# Mutations in a minibinder against fission yeast Tum1

The starting design is a helical minibinder of 81 residues that finds no reliable placement on its target, the probable 3-mercaptopyruvate sulfurtransferase Tum1 of Schizosaccharomyces pombe. All structures and outcomes here are computed predictions, not measurements.

Target sequence: MFSVGKKISFILPIKGVLQKLKDNAQKTVLLDATWYLPTDTKNGKKEYLESRLPGAQYFDIDEAKDHKNPLPHMLPPADEFASYVGKLGIDRNTNVIIYDRKGFFSSPRVFWTFKVFGHEHVFLFPNAFNAWKTEGLELETGEPRTPKPVVYEGAKLNKDLVASFDDIVKVIESPDAAGVHIVDARAHERFLGNVPESRPGLASGHIPTSINIPFTETTAAGITAPKPEEDLEKVFSSHGLTDKSVPIITSCGSGVTASVLFAALKECGFKDVRVYDESWSGYGKRANEDSSLLATGP

Starting binder: DLTEVEKYILLAYWLFTLAREVLEEGKYDEALELVNLALKYAHRAHELSKKYGHTDLAEEAKRMIEEIEKLRQEIEDAMQS

Structure prediction before any mutation:
Amino acid sequence: MFSVGKKISFILPIKGVLQKLKDNAQKTVLLDATWYLPTDTKNGKKEYLESRLPGAQYFDIDEAKDHKNPLPHMLPPADEFASYVGKLGIDRNTNVIIYDRKGFFSSPRVFWTFKVFGHEHVFLFPNAFNAWKTEGLELETGEPRTPKPVVYEGAKLNKDLVASFDDIVKVIESPDAAGVHIVDARAHERFLGNVPESRPGLASGHIPTSINIPFTETTAAGITAPKPEEDLEKVFSSHGLTDKSVPIITSCGSGVTASVLFAALKECGFKDVRVYDESWSGYGKRANEDSSLLATGP
Amino acid sequence: DLTEVEKYILLAYWLFTLAREVLEEGKYDEALELVNLALKYAHRAHELSKKYGHTDLAEEAKRMIEEIEKLRQEIEDAMQS
Repeated sequence: MFSVGKKISFILPIKGVLQKLKDNAQKTVLLDATWYLPTDTKNGKKEYLESRLPGAQYFDIDEAKDHKNPLPHMLPPADEFASYVGKLGIDRNTNVIIYDRKGFFSSPRVFWTFKVFGHEHVFLFPNAFNAWKTEGLELETGEPRTPKPVVYEGAKLNKDLVASFDDIVKVIESPDAAGVHIVDARAHERFLGNVPESRPGLASGHIPTSINIPFTETTAAGITAPKPEEDLEKVFSSHGLTDKSVPIITSCGSGVTASVLFAALKECGFKDVRVYDESWSGYGKRANEDSSLLATGP
Repeated sequence: DLTEVEKYILLAYWLFTLAREVLEEGKYDEALELVNLALKYAHRAHELSKKYGHTDLAEEAKRMIEEIEKLRQEIEDAMQS
């Protein structure tokens, strides 16, 4: 836990990670959540099998999903989440520390997933590989350890962290009365509708009333780490997000980078933040068929 | 900002604890690899703490080495079954 005079942060520097491991190593699991866009030549699972932070397990966001839903990366049912993480040696009392090789890209999606199912002892470790190597610490190579499976009790979806399409519709039908900000993490040209979506059948544009904060505005050194809290507050306030009590729904293409915004907003003390899990993959199809759901431009 | 000595001590603790877990799972070769790495870091911490005059850290590293060596012996004993 970080000290008196600051709110408790779930984003840990290497010193905090090492302290948690010292204090409770048998109840702490490191998760490699590395994921790349389908167009990328890299593969997160393959990289994990070659090297990893010592003892890390791999969390595959393309495996830990709702396999009955054609949309990408949808949250799994609670019992399937429990079974998946239990096979990684994670129970309800386990401290989970999540990193990805890009720094601060896919690990927030996994962080949000744990929070959604009620796991409170979950943390992010940005810039993990660089920090580890800079400290002169060795990586683990060779065959990864297979953990002893455990039973995960009490996974239950927390609806306060997830937004549905119906939630979006309510906001756009009565934006002033709803009092909710919809924040789009996608690149600006996709938000404007100036470029086609890579998937067929998706409209180009954005959710009416939404504001665009491309997730890279919240990161430093590319996507290596989140910006410091003071700089994050400036990013959000420059987009009109100053009242920490106002509900926010984040969206993106498929829910991965919306979770980056989720983590950044929570770090800044925003109290009511939800991720729209379908994001544009679901919404854009509907908007292609119903122009009242679509906005373009600034 | 951890001193060089303190970071080796912390890493040695973590590897020692992980080696114990792996031993309980019956994965003796993996446990031996981890415990030998833990020893490497504990010895490095002891060496540096003595070089820099950090008496308290030197004593801590020495106690760690003793505990890690006891675990290594336990692993080696289990491997002789």

## Trial 1: E to R at position 30

With E to R at position 30, the binder is predicted to perform as poorly as the starting design. This charge reversal in helix 2 leaves the placement uncertain and is dropped.

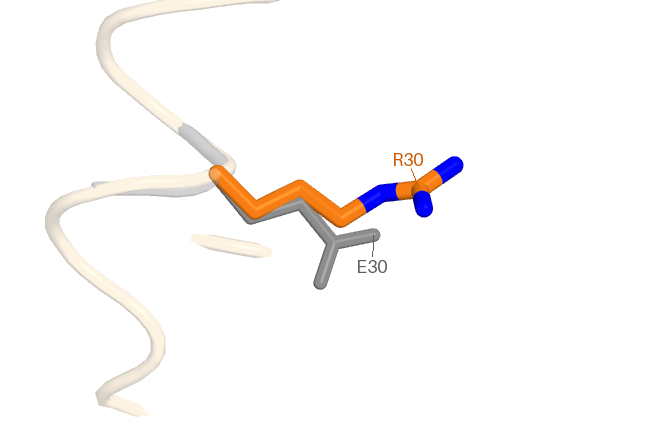
E to R at position 30, with the old side chain gray and the new orange; target residues, blue in close-ups, are too distant to appear. Each close-up shows one of several predicted models, with close polar atoms joined by dashes; the text follows the consensus of the predictions, so the two can differ.

## Trial 2: M to L at position 64

M to L at position 64 makes predicted binding no different. Exchanging nonpolar side chains in helix 3 yields no dependable interface, so M64 stays.

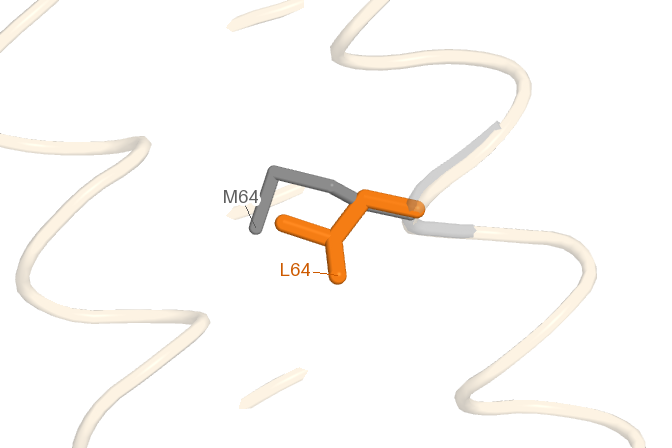
M to L at position 64, with no target residue near enough to draw.

## Trial 3: L to V at position 11

For predicted binding, L to V at position 11 is neutral. With this smaller side chain in helix 1, the binder still lacks a settled position, and L11 stays.

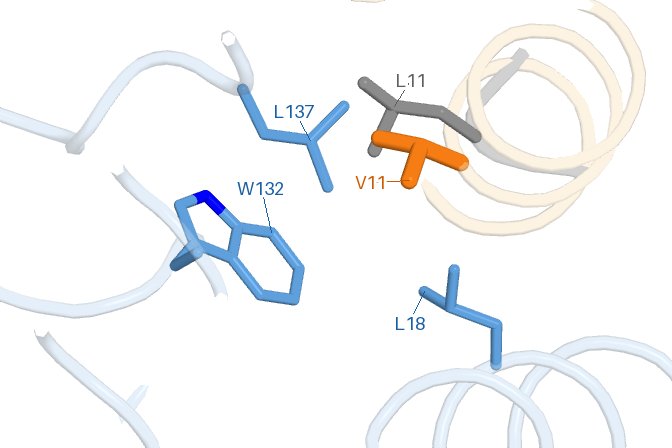
L to V at position 11 beside target L18, W132 and L137.

## Trial 4: L to M at position 11, E to R at 30

With L to M at position 11 and E to R at 30, the modelled complex seems just as poorly bound. No contacts can be trusted, and the starting design remains the running best.

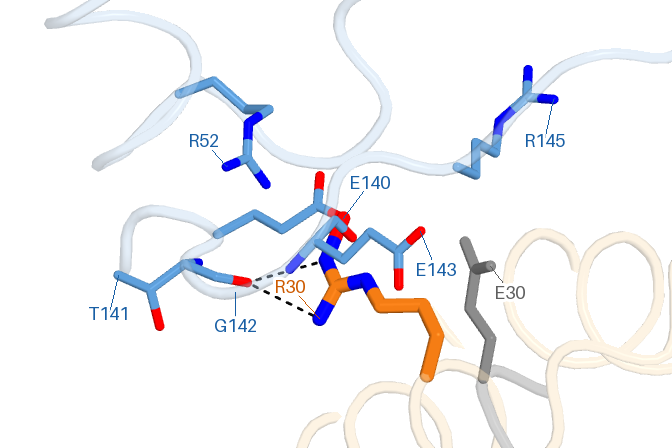
E to R at position 30 near target R52, E140 and E143.

## Trial 5: T to L at position 3, L to I at 10, V to Y at 22

Carrying L3, I10 and Y22, the binder is predicted to outperform the running best. A defined interface appears along helix 1. I10 rests against L21 and K22 on a target helix, while Y22 lies on P144 and R145 in a target loop and hydrogen-bonds to the R145 backbone. L3 makes no lasting contact.

Anchoring two separate patches plausibly fixes the binder's orientation, although no mutation is tested alone. All three carry forward.

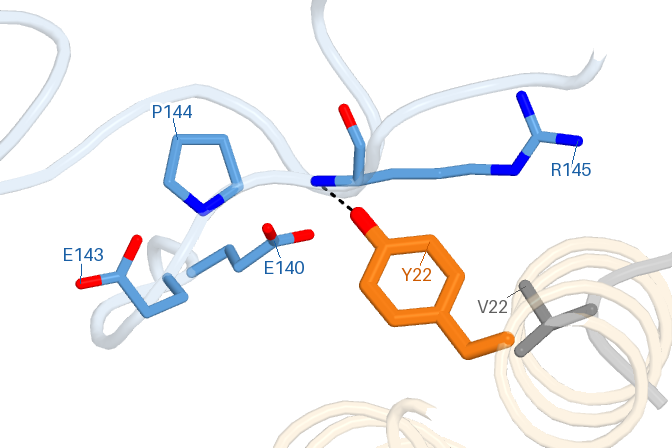
V to Y at position 22 beside target E140, E143, P144 and R145.

## Trial 6: L to E at position 3, E to K at 4, L to M at 11, T to E at 17

Introducing E3, K4, M11 and E17 makes predicted binding stronger. E3 gains a salt bridge with target K15, and M11 occupies the same hydrophobic patch as leucine did, formed by target L18, W132 and L137. Position 4 still has no stable partner, and E17 gives up threonine's contact with target Q26.

Elsewhere, binder L18 settles onto target P54 and G55, binder E25 hydrogen-bonds to the target T146 backbone, and binder K40 leaves target E138. Charge pairing and methionine's flexibility may both help. All four mutations are kept.

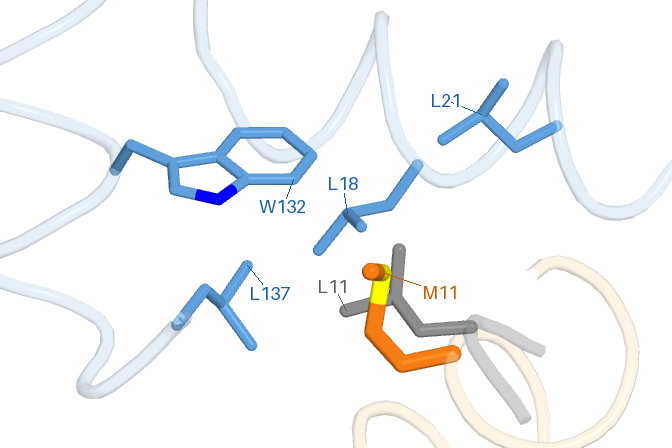
L to M at position 11 among target L18, L21, W132 and L137.

## Trial 7: Y to Q at position 13, L to Q at 18, Y to W at 22, E to R at 30

For predicted binding, the combination of Q13, Q18, W22 and R30 is detrimental. Q13 loses tyrosine's packing against target N24, and polar Q18 only grazes target G55 and R145, whereas leucine covered P54 and G55. W22 still lies on target P144 and R145 but lacks tyrosine's hydrogen bonds to E140 and the R145 backbone.

Binder E25 also releases target T146. These losses probably outweigh a new salt bridge from R30 to target E140, and the set is dropped.

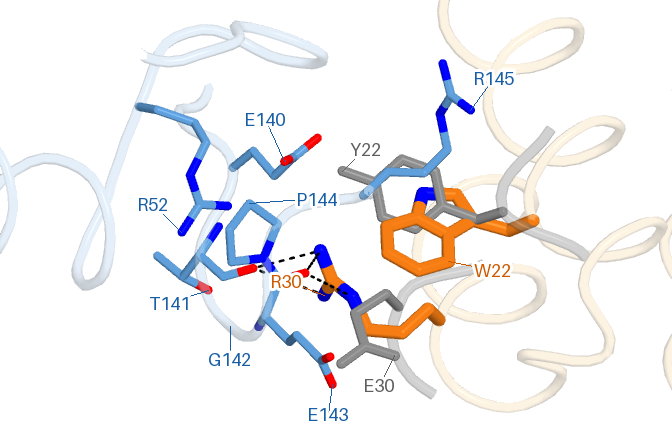
E to R at position 30 and Y to W at 22, with target R52 and E140 through R145.

## Trial 8: K to Q at position 7, E to W at 21, K to H at 27

With Q7, W21 and H27 in the binder, the modelled complex seems far more loosely bound, and its geometry becomes uncertain. Previously, K7 and E21 formed salt bridges with target E135 and R145 respectively, while loop residue K27 hydrogen-bonded to target T146 and the P144 backbone. Removing these polar links together likely unseats the binder. None of the mutations is kept.

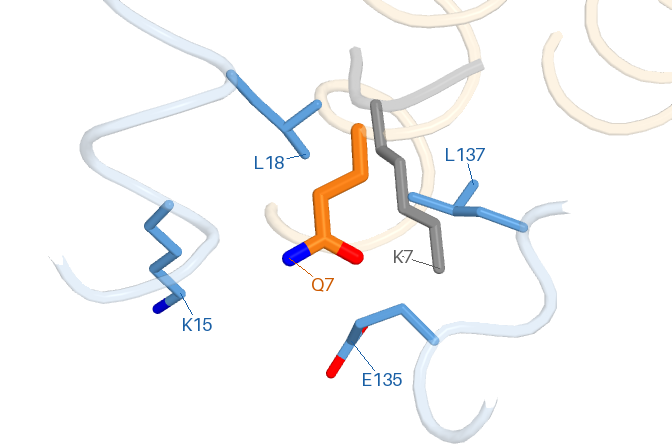
K to Q at position 7 near target K15, L18, E135 and L137.

## Trial 9: E to M at position 3, K to R at 4, E to R at 30, E to Q at 33

Carrying M3, R4, R30 and Q33, the binder is predicted to outperform the running best by a wide margin. E30 sat near the like charge of target E143. R30 instead pairs with target E140, lies on G142 and hydrogen-bonds to the T141 and E143 backbones, despite nearby target R52. Q33 retains a hydrogen bond to target T141 while shedding a negative charge.

M3 trades the salt bridge with target K15 for packing, R4 remains unengaged, and binder Y8, I10 and W14 gain contacts. Less negative charge facing the acidic target loop plausibly helps, though R30 was not sufficient in earlier trials. All four carry forward.

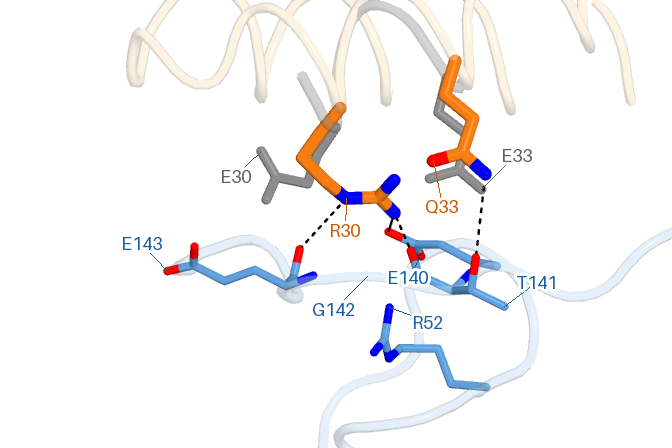
E to R at position 30 and E to Q at 33, with target R52 and E140 through E143.

## Trial 10: M to T at position 3, R to E at 4, L to I at 37

Introducing T3, E4 and I37 makes predicted binding weaker. The short T3 loses target K15, E4 brings negative charge near target E135, and binder Y8 leaves target L137. I37 in helix 2 meets target E138 as leucine did, so the changes at the start of helix 1 are the likelier cause. The running best stands.

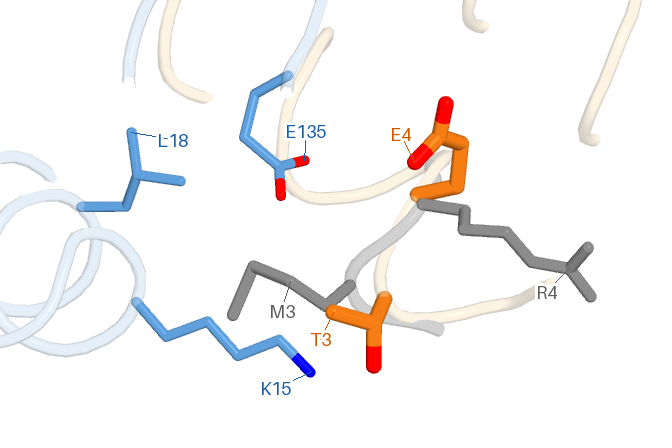
M to T at position 3 and R to E at 4, near target K15, L18 and E135.

## Trial 11: M to T at position 3, R to E at 4, M to Y at 11

For predicted binding, the combination of T3, E4 and Y11 is strongly detrimental. Neither T3 nor E4 holds the target. Y11 keeps target W132 and L137 but exchanges target L18 for P54 and a hydrogen bond to the E138 backbone.

Despite new polar contacts elsewhere, binder I10, W14 and L18 each lose some packing, suggesting that the bulky ring displaces helix 1. The set is dropped.

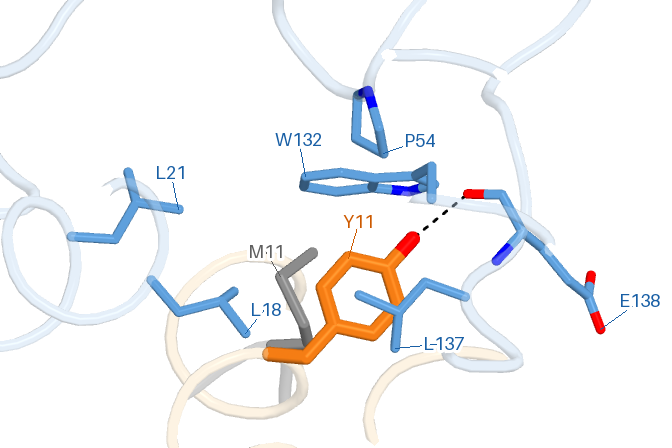
M to Y at position 11 among target L18, P54, W132, L137 and E138.

## Trial 12: M to T at position 3, R to E at 4, R to E at 20

With T3, E4 and E20 in the binder, the modelled complex seems much more loosely bound. T3 only brushes target K15, E4 approaches target E135, and binder Y8 again leaves target L137. Position 20 has no lasting partner before or after, so the contacts do not explain the size of the decline. The running best is unchanged.

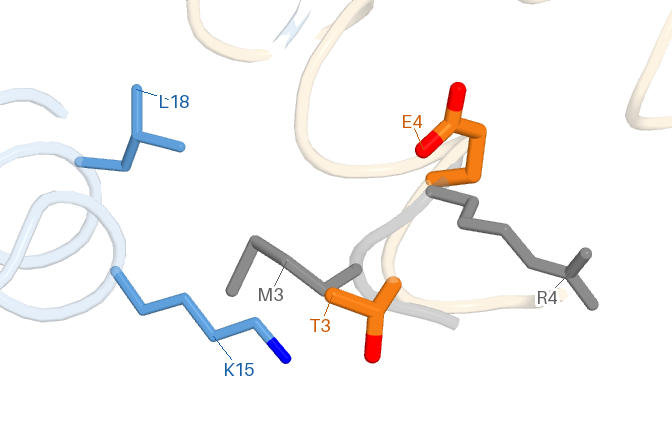
M to T at position 3 and R to E at 4, near target K15 and L18.

## Trial 13: L to M at position 34, M to L at 64, R to L at 72

Carrying M34, L64 and L72, the binder is predicted to outperform the running best. M34 in helix 2 rests against target E140, which leucine scarcely reached, and binder K27 gains a hydrogen bond to target T146. Positions 64 and 72 in helix 3 remain outside the interface. Methionine's reach may explain the gain, though indirect effects from helix 3 are possible. All three are kept.

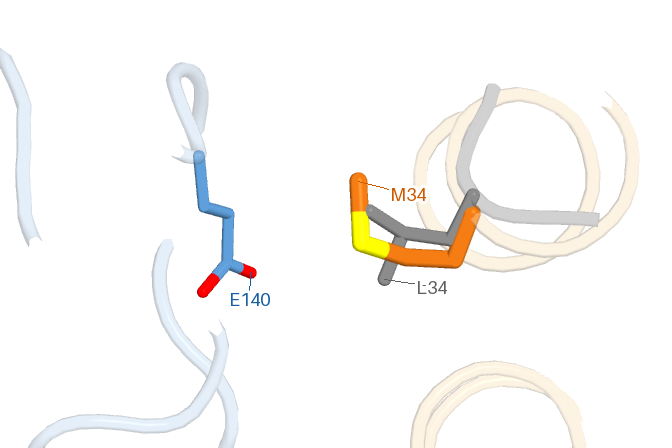
L to M at position 34 beside target E140.

## Trial 14: Y to R at position 8, L to Y at 15, Y to H at 41

Introducing R8, Y15 and H41 makes predicted binding weaker. Both replaced tyrosines lay against target L137, whereas R8 only skims target G136 and H41 hydrogen-bonds to target E138. Y15 keeps leucine's contact with target P54 and adds a hydrogen bond to E138, but binder M11 loses target L18. The polar contacts apparently cannot repay the lost hydrophobic packing, and the set is dropped.

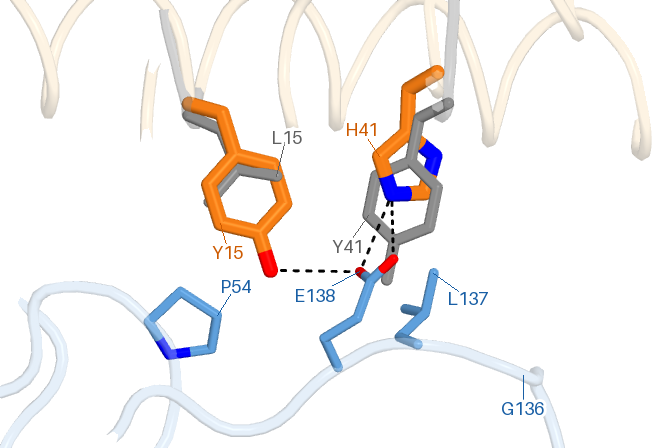
Y to H at position 41 and L to Y at 15, with target P54, G136, L137 and E138.

## The final design and what the target favors

The best design comes from trial 13 and also inherits mutations from trials 5, 6 and 9. It is predicted to bind far better than the starting design, with a well-defined interface.

Final binder: DLMRVEKYIIMAYWLFELAREYLEEGKYDRALQMVNLALKYAHRAHELSKKYGHTDLAEEAKRLIEEIEKLLQEIEDAMQS

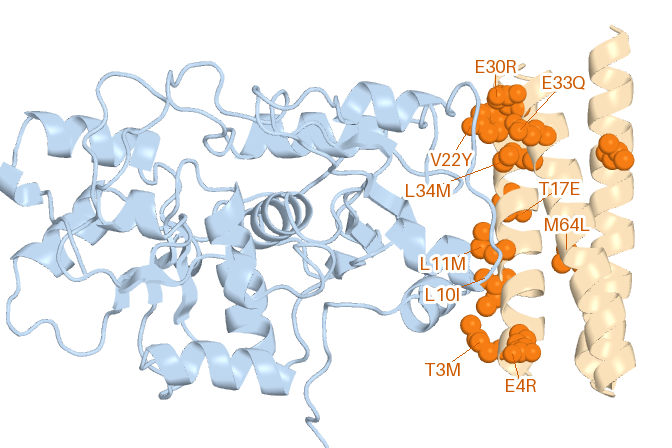
The final complex, with the target pale blue, the binder pale orange and side chains that differ from the start as orange spheres.

Because the gains come from grouped mutations, individual preferences are inferences. The predictions favor a nonpolar face on helix 1: M3 against target K15 and L18, I10 against target L18, L21 and K22, and flexible M11 against target L18, W132 and L137. Binder W14, L15 and L18 cover the region around target P54, while aromatic Y8 and Y41 flank target L137.

Around this face, they favor complementary charges, with binder K7, E21, E24, K27 and K40 opposite target E135, R145, K148, E143 and E138 respectively. The target loop from E140 to R145 suits a tyrosine at binder position 22 that both packs and hydrogen-bonds, an arginine at 30 that reaches its backbone, and a long nonpolar side chain at 34.

The predictions disfavor designs with acidic residues facing target E135 or E143, a short side chain at binder position 3, a bulky ring at 11 or a polar residue at 18. They also disfavor giving up the binder's tyrosines at 8, 22 and 41, or removing its charges at 7, 21 and 27 together.